# A minibinder against an OB-fold protein from Chthonomonas

The starting design is a 74-residue minibinder that lays a four-stranded sheet against its target, an OB-fold nucleic acid binding domain-containing protein from Chthonomonas sp.

Target sequence: ELPDKQEVLIGGIVTSVKLFTSKKSGEPMAFFILEDMTGNVSCTIFPTAFAAQRQNLEKDRVVLVRGRTSHRERVRDDDEDDTPIVEILAEEISPLTESMVSAARKASRIVVRLDPTRPETLRFVRDTIEQHRGNGNACPVYLRINRRDKAYEVRTELFAEYTDDFRQAVEHFLGRQAVWVE

Starting design: MRVYIEFVQLPDGRDILYILDEEDEIALVWYSDEGLYEASLEEFRRFLREVEGLSPEEVAEKFKEFVEEVKRRQ

Computed backbone of the complex, before any changes:
Amino acid sequence: ELPDKQEVLIGGIVTSVKLFTSKKSGEPMAFFILEDMTGNVSCTIFPTAFAAQRQNLEKDRVVLVRGRTSHRERVRDDDEDDTPIVEILAEEISPLTESMVSAARKASRIVVRLDPTRPETLRFVRDTIEQHRGNGNACPVYLRINRRDKAYEVRTELFAEYTDDFRQAVEHFLGRQAVWVE
Amino acid sequence: MRVYIEFVQLPDGRDILYILDEEDEIALVWYSDEGLYEASLEEFRRFLREVEGLSPEEVAEKFKEFVEEVKRRQ
Repeated sequence: ELPDKQEVLIGGIVTSVKLFTSKKSGEPMAFFILEDMTGNVSCTIFPTAFAAQRQNLEKDRVVLVRGRTSHRERVRDDDEDDTPIVEILAEEISPLTESMVSAARKASRIVVRLDPTRPETLRFVRDTIEQHRGNGNACPVYLRINRRDKAYEVRTELFAEYTDDFRQAVEHFLGRQAVWVE
Repeated sequence: MRVYIEFVQLPDGRDILYILDEEDEIALVWYSDEGLYEASLEEFRRFLREVEGLSPEEVAEKFKEFVEEVKRRQ
């Protein structure tokens, strides 16, 4: 369960869009429903953000929403259910491809095992990652270095799309099982 | 764990990977395609202070010199 006012990044399909005019400013805003495999959530996007993001807010579009949680009080003030109504105050909406959604559900990172006895492997790995950056299905890349029975793990600033081509390129150079997803 | 790691690319495309392992009091340094070399943690921290504030080109030259000195001692 998410706490109130927490910044979140949530992906899903826009299943409903309802346009409003703000009574305070007269500017357009929207309410929408974001649905994934586990359920749905109500989202509100206020006029300033809506003006910047409206081109990405269409029914049946798969999007990534950045925003903050908001716990609304129930209007009737009723003891039957103390669970607050949770909605997302959307700030940014980005399109998602189906591949990005699939990657987010299956893997969180790519791990490449470096061989420190081969000096050229660091440059090879960087070059290969950069050739396979992908478009919307990228995972962060971590490097693993084993030395003296210790394993060091390096979070890089690099991202790559884990495809058969990428895996084959790395394994061809570094050997079998030198790259995987977790 | 008391391990600090940096993996950065200099403007000329060369890579620097270093690992500071406080438990073993060592630094592991991989500059460009020179490979991974071990130095003492104290020695490497002093080196990092010496390059603080230098331009990226100067830092690259100093890293090369540092790695060559470490190699010479092996």

The binder's F7, L17 and W30 gather around the target's L122, while its V3, I19 and L28 rest on the target's Y152. Acidic binder residues pair with basic target residues: D15 with R126, D33 with R123, E38 with R147 and R148, and D21, E23 and D24 with K150. Throughout, residues numbered above 100 are the target's, and the others are the binder's.

Each step edits the best design so far, called the template. Both the structures and the changes in binding are computed predictions, not measurements.

## The sheet face and outlying loops

What happens with L28->M, on the binder's third strand?

Prediction: The variant is expected to be a weaker binder. Methionine lies against the target's R147 and Y152 just as leucine does, and some packing is even added elsewhere, so the contacts do not explain the loss. A flexible, unbranched chain may pay more to hold still here.

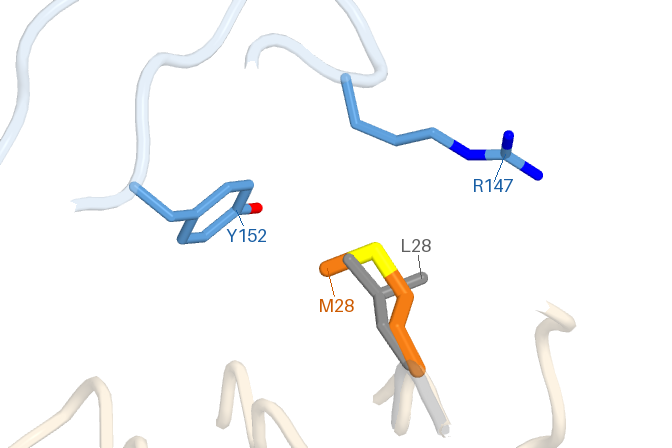
L28->M beside the target's R147 and Y152, with the old binder overlaid on the new pose, the old side chain gray, the new one orange and target residues blue. These views use one predicted model apiece and draw its polar contacts as dashes; a bond that most other predictions lack is treated as absent in the text.

How does D15->E/E38->R, on the second and fourth strands, fare?

Prediction: It is far less likely to bind, by the model. In the template, D15 pairs with the target's R126, and E38 with R147 and R148, but the variant cannot be placed reliably. Bringing an arginine up to other arginines is the likelier problem, although the longer acid at position 15 could contribute.

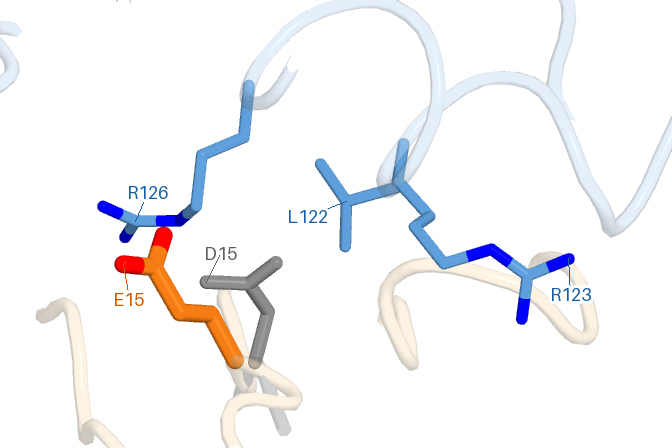
D15->E, overlaid on the earlier design's pose, with the target's L122, R123 and R126.

What follows from D12->G/L54->D, both in binder loops?

Prediction: This design is expected to be a stronger binder, and it becomes the template. Neither original residue has a lasting contact with the target; afterward G12 only grazes R123, and D54 stays clear. Elsewhere, I5 gains the target's Y152 and E153 and Q9 gains L158, while D15 and L17 lose some packing. The benefit may be indirect, perhaps through loop shape, and cannot be assigned to either edit alone.

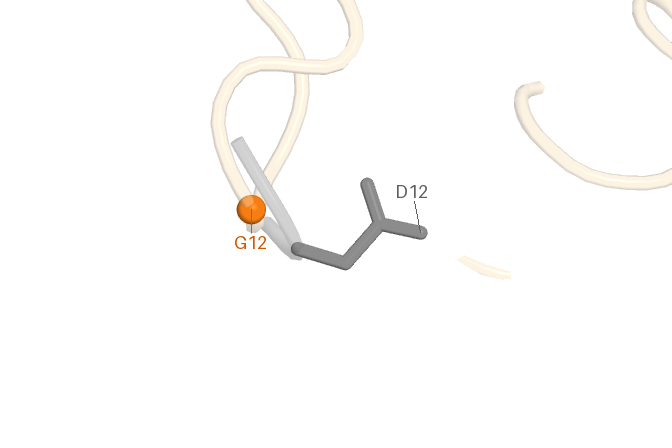
D12->G, with no target residue near enough to be drawn.

## The patch around the target's P116

What does W30->F do on the third strand?

Prediction: A much weaker binder is expected. Tryptophan spreads across the target's L114, D115, P116, P119, T121 and L122, and donates a hydrogen bond to the backbone of P119. Phenylalanine reaches only L114, P116 and I145, and its ring has no such donor. The patch seems to need the breadth of tryptophan's double ring.

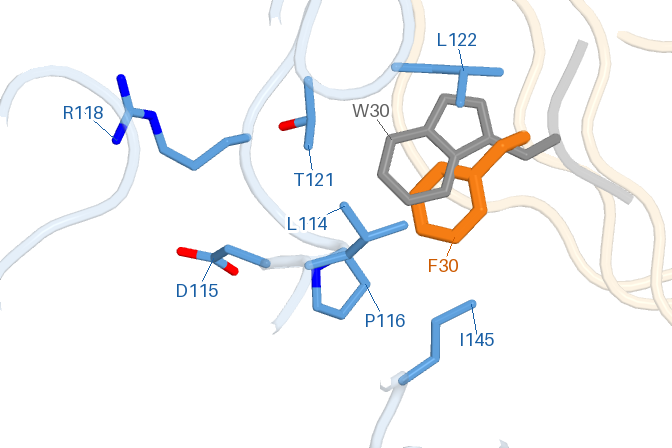
W30->F among the target's L114, D115, P116, R118, T121, L122 and I145.

And L36->F, in the loop after that strand?

Prediction: By the model, binding becomes far less likely. Leucine rests on the target's P116, and phenylalanine keeps that contact while adding I145 and R147. The contacts alone do not account for the drop, though a rigid ring may fit awkwardly beside the binder's W30. Touching more of the target need not mean fitting it better.

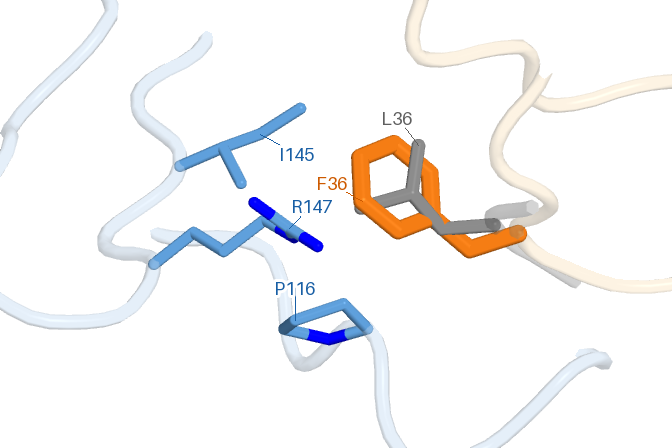
L36->F with the target's P116, I145 and R147.

## Along the target's helix

What comes of Q9->R, on the first strand?

Prediction: The design is about as likely to bind as the template, by the model, and the edit is not kept. Glutamine leans on the target's L158. Arginine instead forms a salt bridge with D127 and lies against the like-charged R126, while the binder's D15 loses its bridge to R126. These gains and losses plausibly cancel.

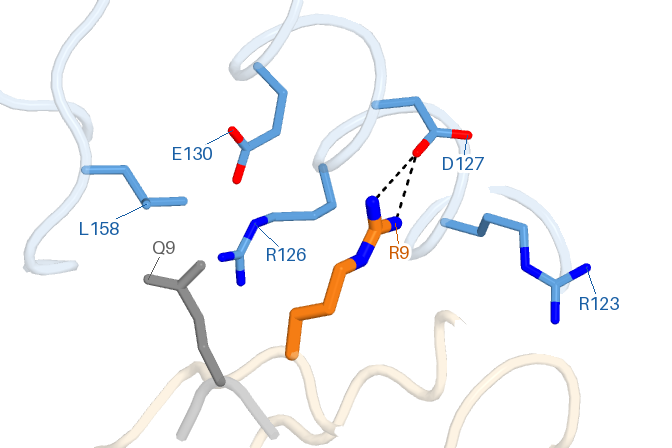
Q9->R with the target's R123, R126, D127, E130 and L158.

What about E6->Y/Q9->N, on the same strand?

Prediction: Expected binding strength is about the same, so the template stays. E6 skims the target's V154, whereas Y6 finds no lasting partner. N9 gives up L158 for hydrogen bonds to R126 and E130, while W30 loses a little packing. Position 9 appears to accept different polar side chains, with no clear advantage from the new bonds.

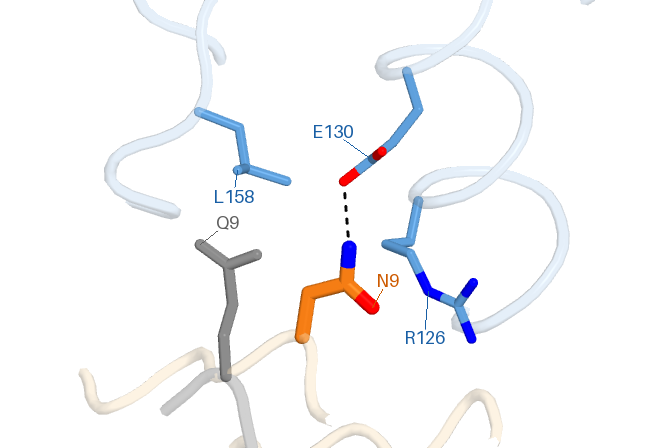
Q9->N with the target's R126, E130 and L158.

Where does E6->H/D33->K, in the first strand and the loop after the third, lead?

Prediction: The result is expected to be a weaker binder. H6 makes no steady contact. D33 forms a salt bridge with the target's R123, and lysine puts a positive charge beside that same arginine. Repulsion is a reasonable reading, but the edits come together, and I5 and Q9 also lose packing.

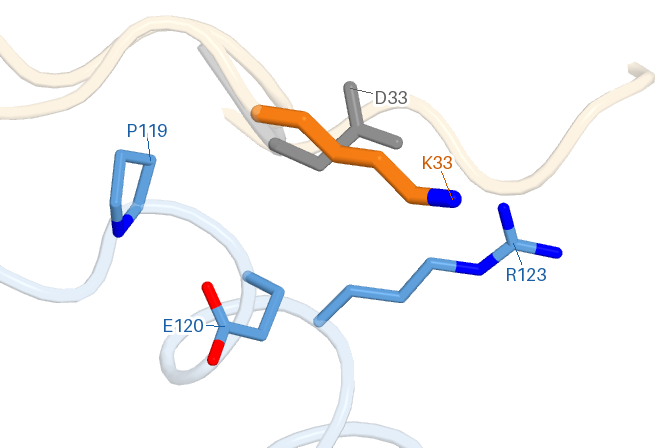
D33->K with the target's P119, E120 and R123.

## From the target's R147 to V154

How does the design respond to I26->E/G35->I, in the third strand and the following loop?

Prediction: The model makes it far less likely to bind. In the template, I26 only brushes the target's R147, and G35 its P119; the variant has no dependable pose to inspect. Such light contacts do not explain so large a loss. The binder's own shape may suffer, since isoleucine favors strands and glycine permits tight turns.

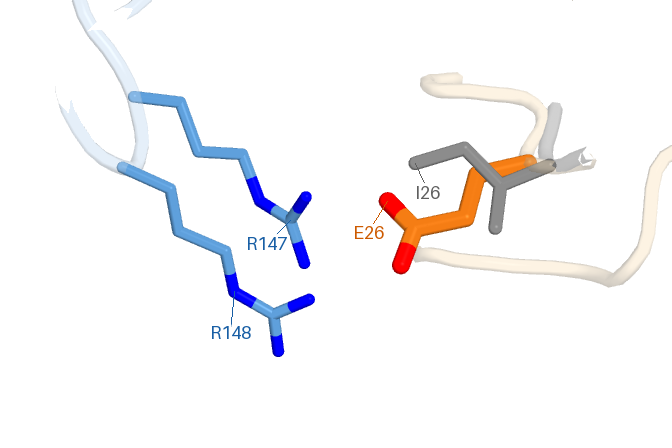
I26->E, overlaid on the earlier design's pose, with the target's R147 and R148.

What is the effect of E6->R/L28->I, on the first and third strands?

Prediction: An about equally strong binder is expected, and neither edit is carried forward. R6 skims the target's V154 as glutamate does, and I28 keeps leucine's contacts with R147 and Y152. Set beside the methionine result, this suggests that a branched hydrophobic side chain suits position 28.

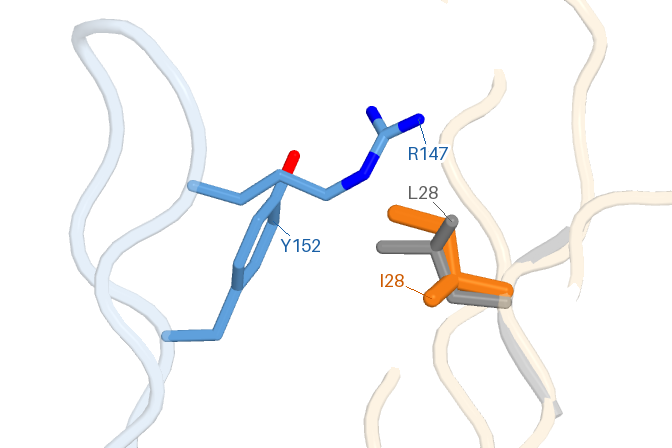
L28->I with the target's R147 and Y152.

What happens with E23->L, in the loop between the second and third strands?

Prediction: This variant is less likely to bind, by the model. Glutamate forms a salt bridge with the target's K150, which leucine hardly reaches. The binder's D21 and D24 remain, but an uncharged, oily side chain probably dilutes the loop's attraction for that lysine.

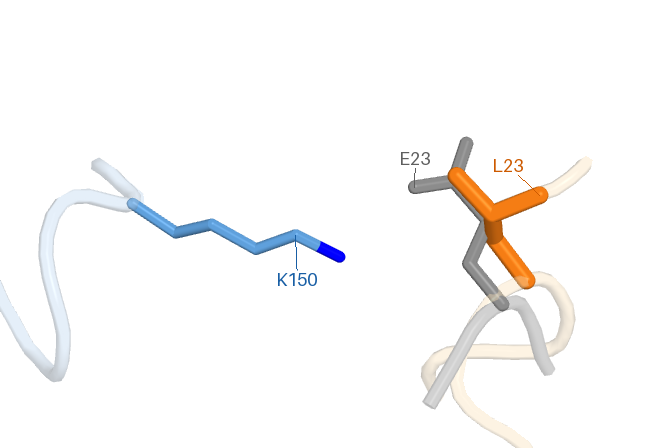
E23->L beside the target's K150.

And L28->A, back on the third strand?

Prediction: It is expected to be a far weaker binder. Leucine lies against the target's R147 and Y152, and with alanine no trustworthy placement emerges. A methyl group is presumably too short to meet the tyrosine ring and the hydrocarbon stem of the arginine. Taken together, the variants here point to a need for both bulk and shape.

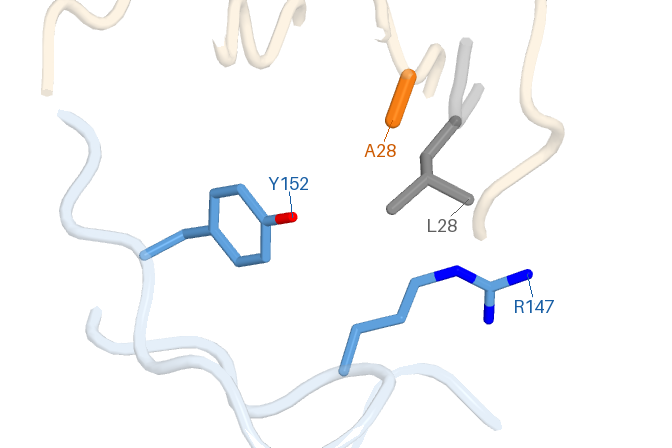
L28->A with the target's R147 and Y152.

What does I5->G do on the first strand?

Prediction: A stronger binder is expected, and the edit joins the template. Isoleucine contacts the target's Y152, E153 and V154, whereas glycine only grazes V154. New contacts appear along the target's helix: the binder's F7 settles against R126, Q9 hydrogen-bonds to E130, and the backbone of G13 bonds to R126. Removing the side chain may let the sheet sit better against the helix, outweighing the packing lost here and at L17 and W30.

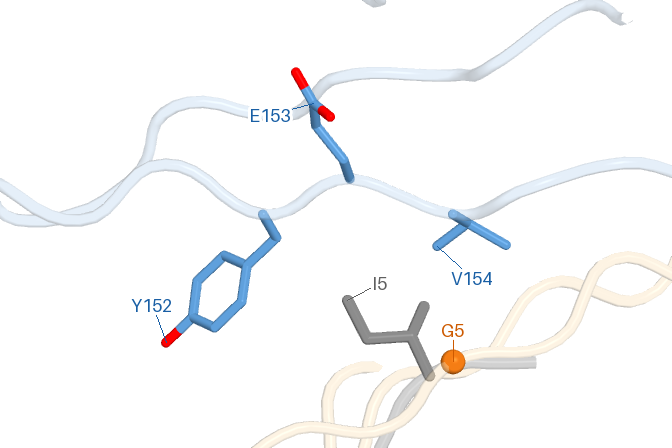
I5->G with the target's Y152, E153 and V154.

## The hydrophobic center and the loops at its rim

What follows from G13->T/W30->G, on the second and third strands?

Prediction: Binding is far less likely, by the model. G13's backbone hydrogen bonds to the target's R123 and R126 disappear, as does W30's packing against L114, P116, P119, L122 and I145. Neither replacement holds on to the target, and the binder shifts position. The earlier phenylalanine result makes the missing tryptophan a strong suspect, but this step does not separate the edits.

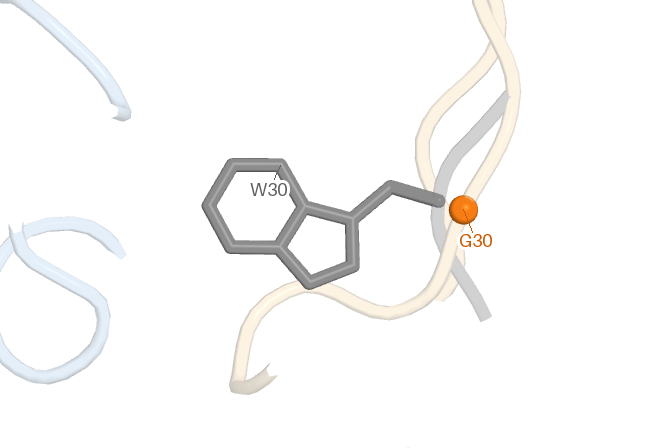
W30->G, with the old binder overlaid on the new pose and no target residue near enough to be drawn.

How does L17->F fare on the second strand?

Prediction: The design is expected to be a weaker binder. Leucine touches the target's L122 and V154, and phenylalanine trades V154 for L143. The binder's F7 loses L143, and Q9 loses E130 and L158. The larger ring may displace its neighbor, a cost that new contacts from the binder's M1 apparently fail to repay.

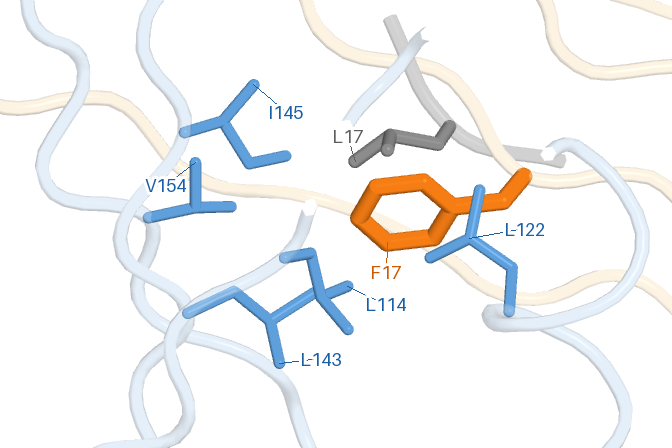
L17->F among the target's L114, L122, L143, I145 and V154.

What comes of S32->Y, in the loop after the third strand?

Prediction: The modelled likelihood of binding hardly moves, and the template stands. Serine lightly touches the target's P119, L122 and R123, while tyrosine lies more fully against R123. Some packing is added elsewhere, but the hydrogen bonds from Q9 to E130 and from G13 to R126 go, suggesting an even exchange.

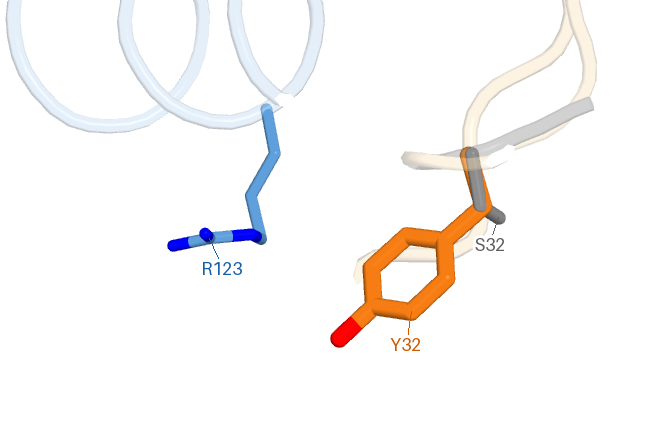
S32->Y beside the target's R123.

What about E23->D, in the loop after the second strand?

Prediction: It is expected to bind about as strongly as the template, and is not adopted. The shorter acid loses the salt bridge and only brushes the target's K150. Leucine loses that bridge too, yet fares worse, so negative charge or polarity in this loop may matter more than the direct pairing.

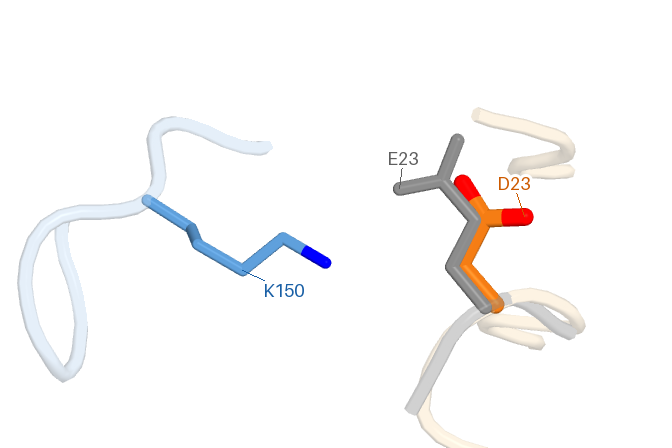
E23->D beside the target's K150.

Where does S32->Y/D33->M, at adjacent loop positions, lead?

Prediction: By the model, binding is about as likely as before, and the template is unchanged. Y32 grazes the target's P119 and L122, while M33 exchanges the salt bridge with R123 for packing against E120. Since S32->Y alone is also neutral, that bridge looks replaceable. The earlier loss with lysine at position 33 may therefore reflect its positive charge more than the missing acid.

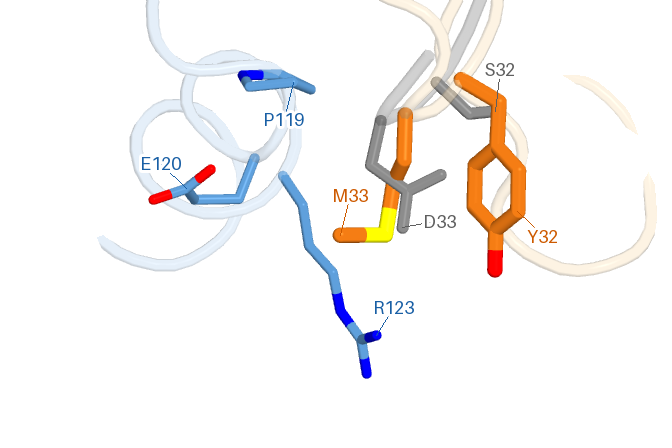
S32->Y/D33->M with the target's P119, E120 and R123.

## The interface as a whole

The best design carries I5->G/D12->G/L54->D. It is expected to be a far stronger binder than the starting design, and its interface is predicted with confidence.

Final design: MRVYGEFVQLPGGRDILYILDEEDEIALVWYSDEGLYEASLEEFRRFLREVEGDSPEEVAEKFKEFVEEVKRRQ

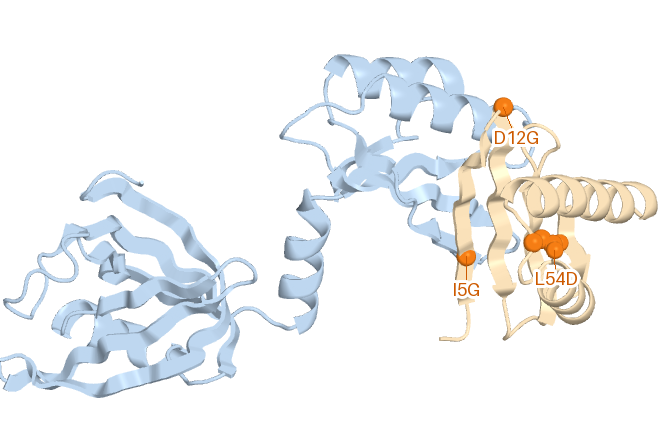
The whole final complex, with the target pale blue, the binder pale orange and the side chains that differ from the start as orange spheres.

The predictions favor a closely fitted hydrophobic center. That means tryptophan at binder position 30, across the target's P116 patch; leucine or isoleucine at 28, against R147 and Y152; and leucine rather than phenylalanine at 17 and 36. The binder's V3, F7 and I19 complete this surface, though no step tests them. At position 5 the predictions prefer glycine to isoleucine, possibly because the sheet then meets the target's helix better. G12 and D54 are supported only as a pair.

Around the center, they favor acidic side chains facing the target's basic ones: D15 toward R126, E38 toward R147 and R148, and D21, D24 and either acid at 23 toward K150. Binder positions 6, 9 and 32 appear tolerant, and 33 accepts methionine alongside Y32.

The predictions argue against shrinking W30 or L28, putting methionine at 28, or making position 23 hydrophobic. Less certainly, because the evidence comes from paired edits, they also argue against positive charge at 33 or 38 and against replacing G13, I26 or G35.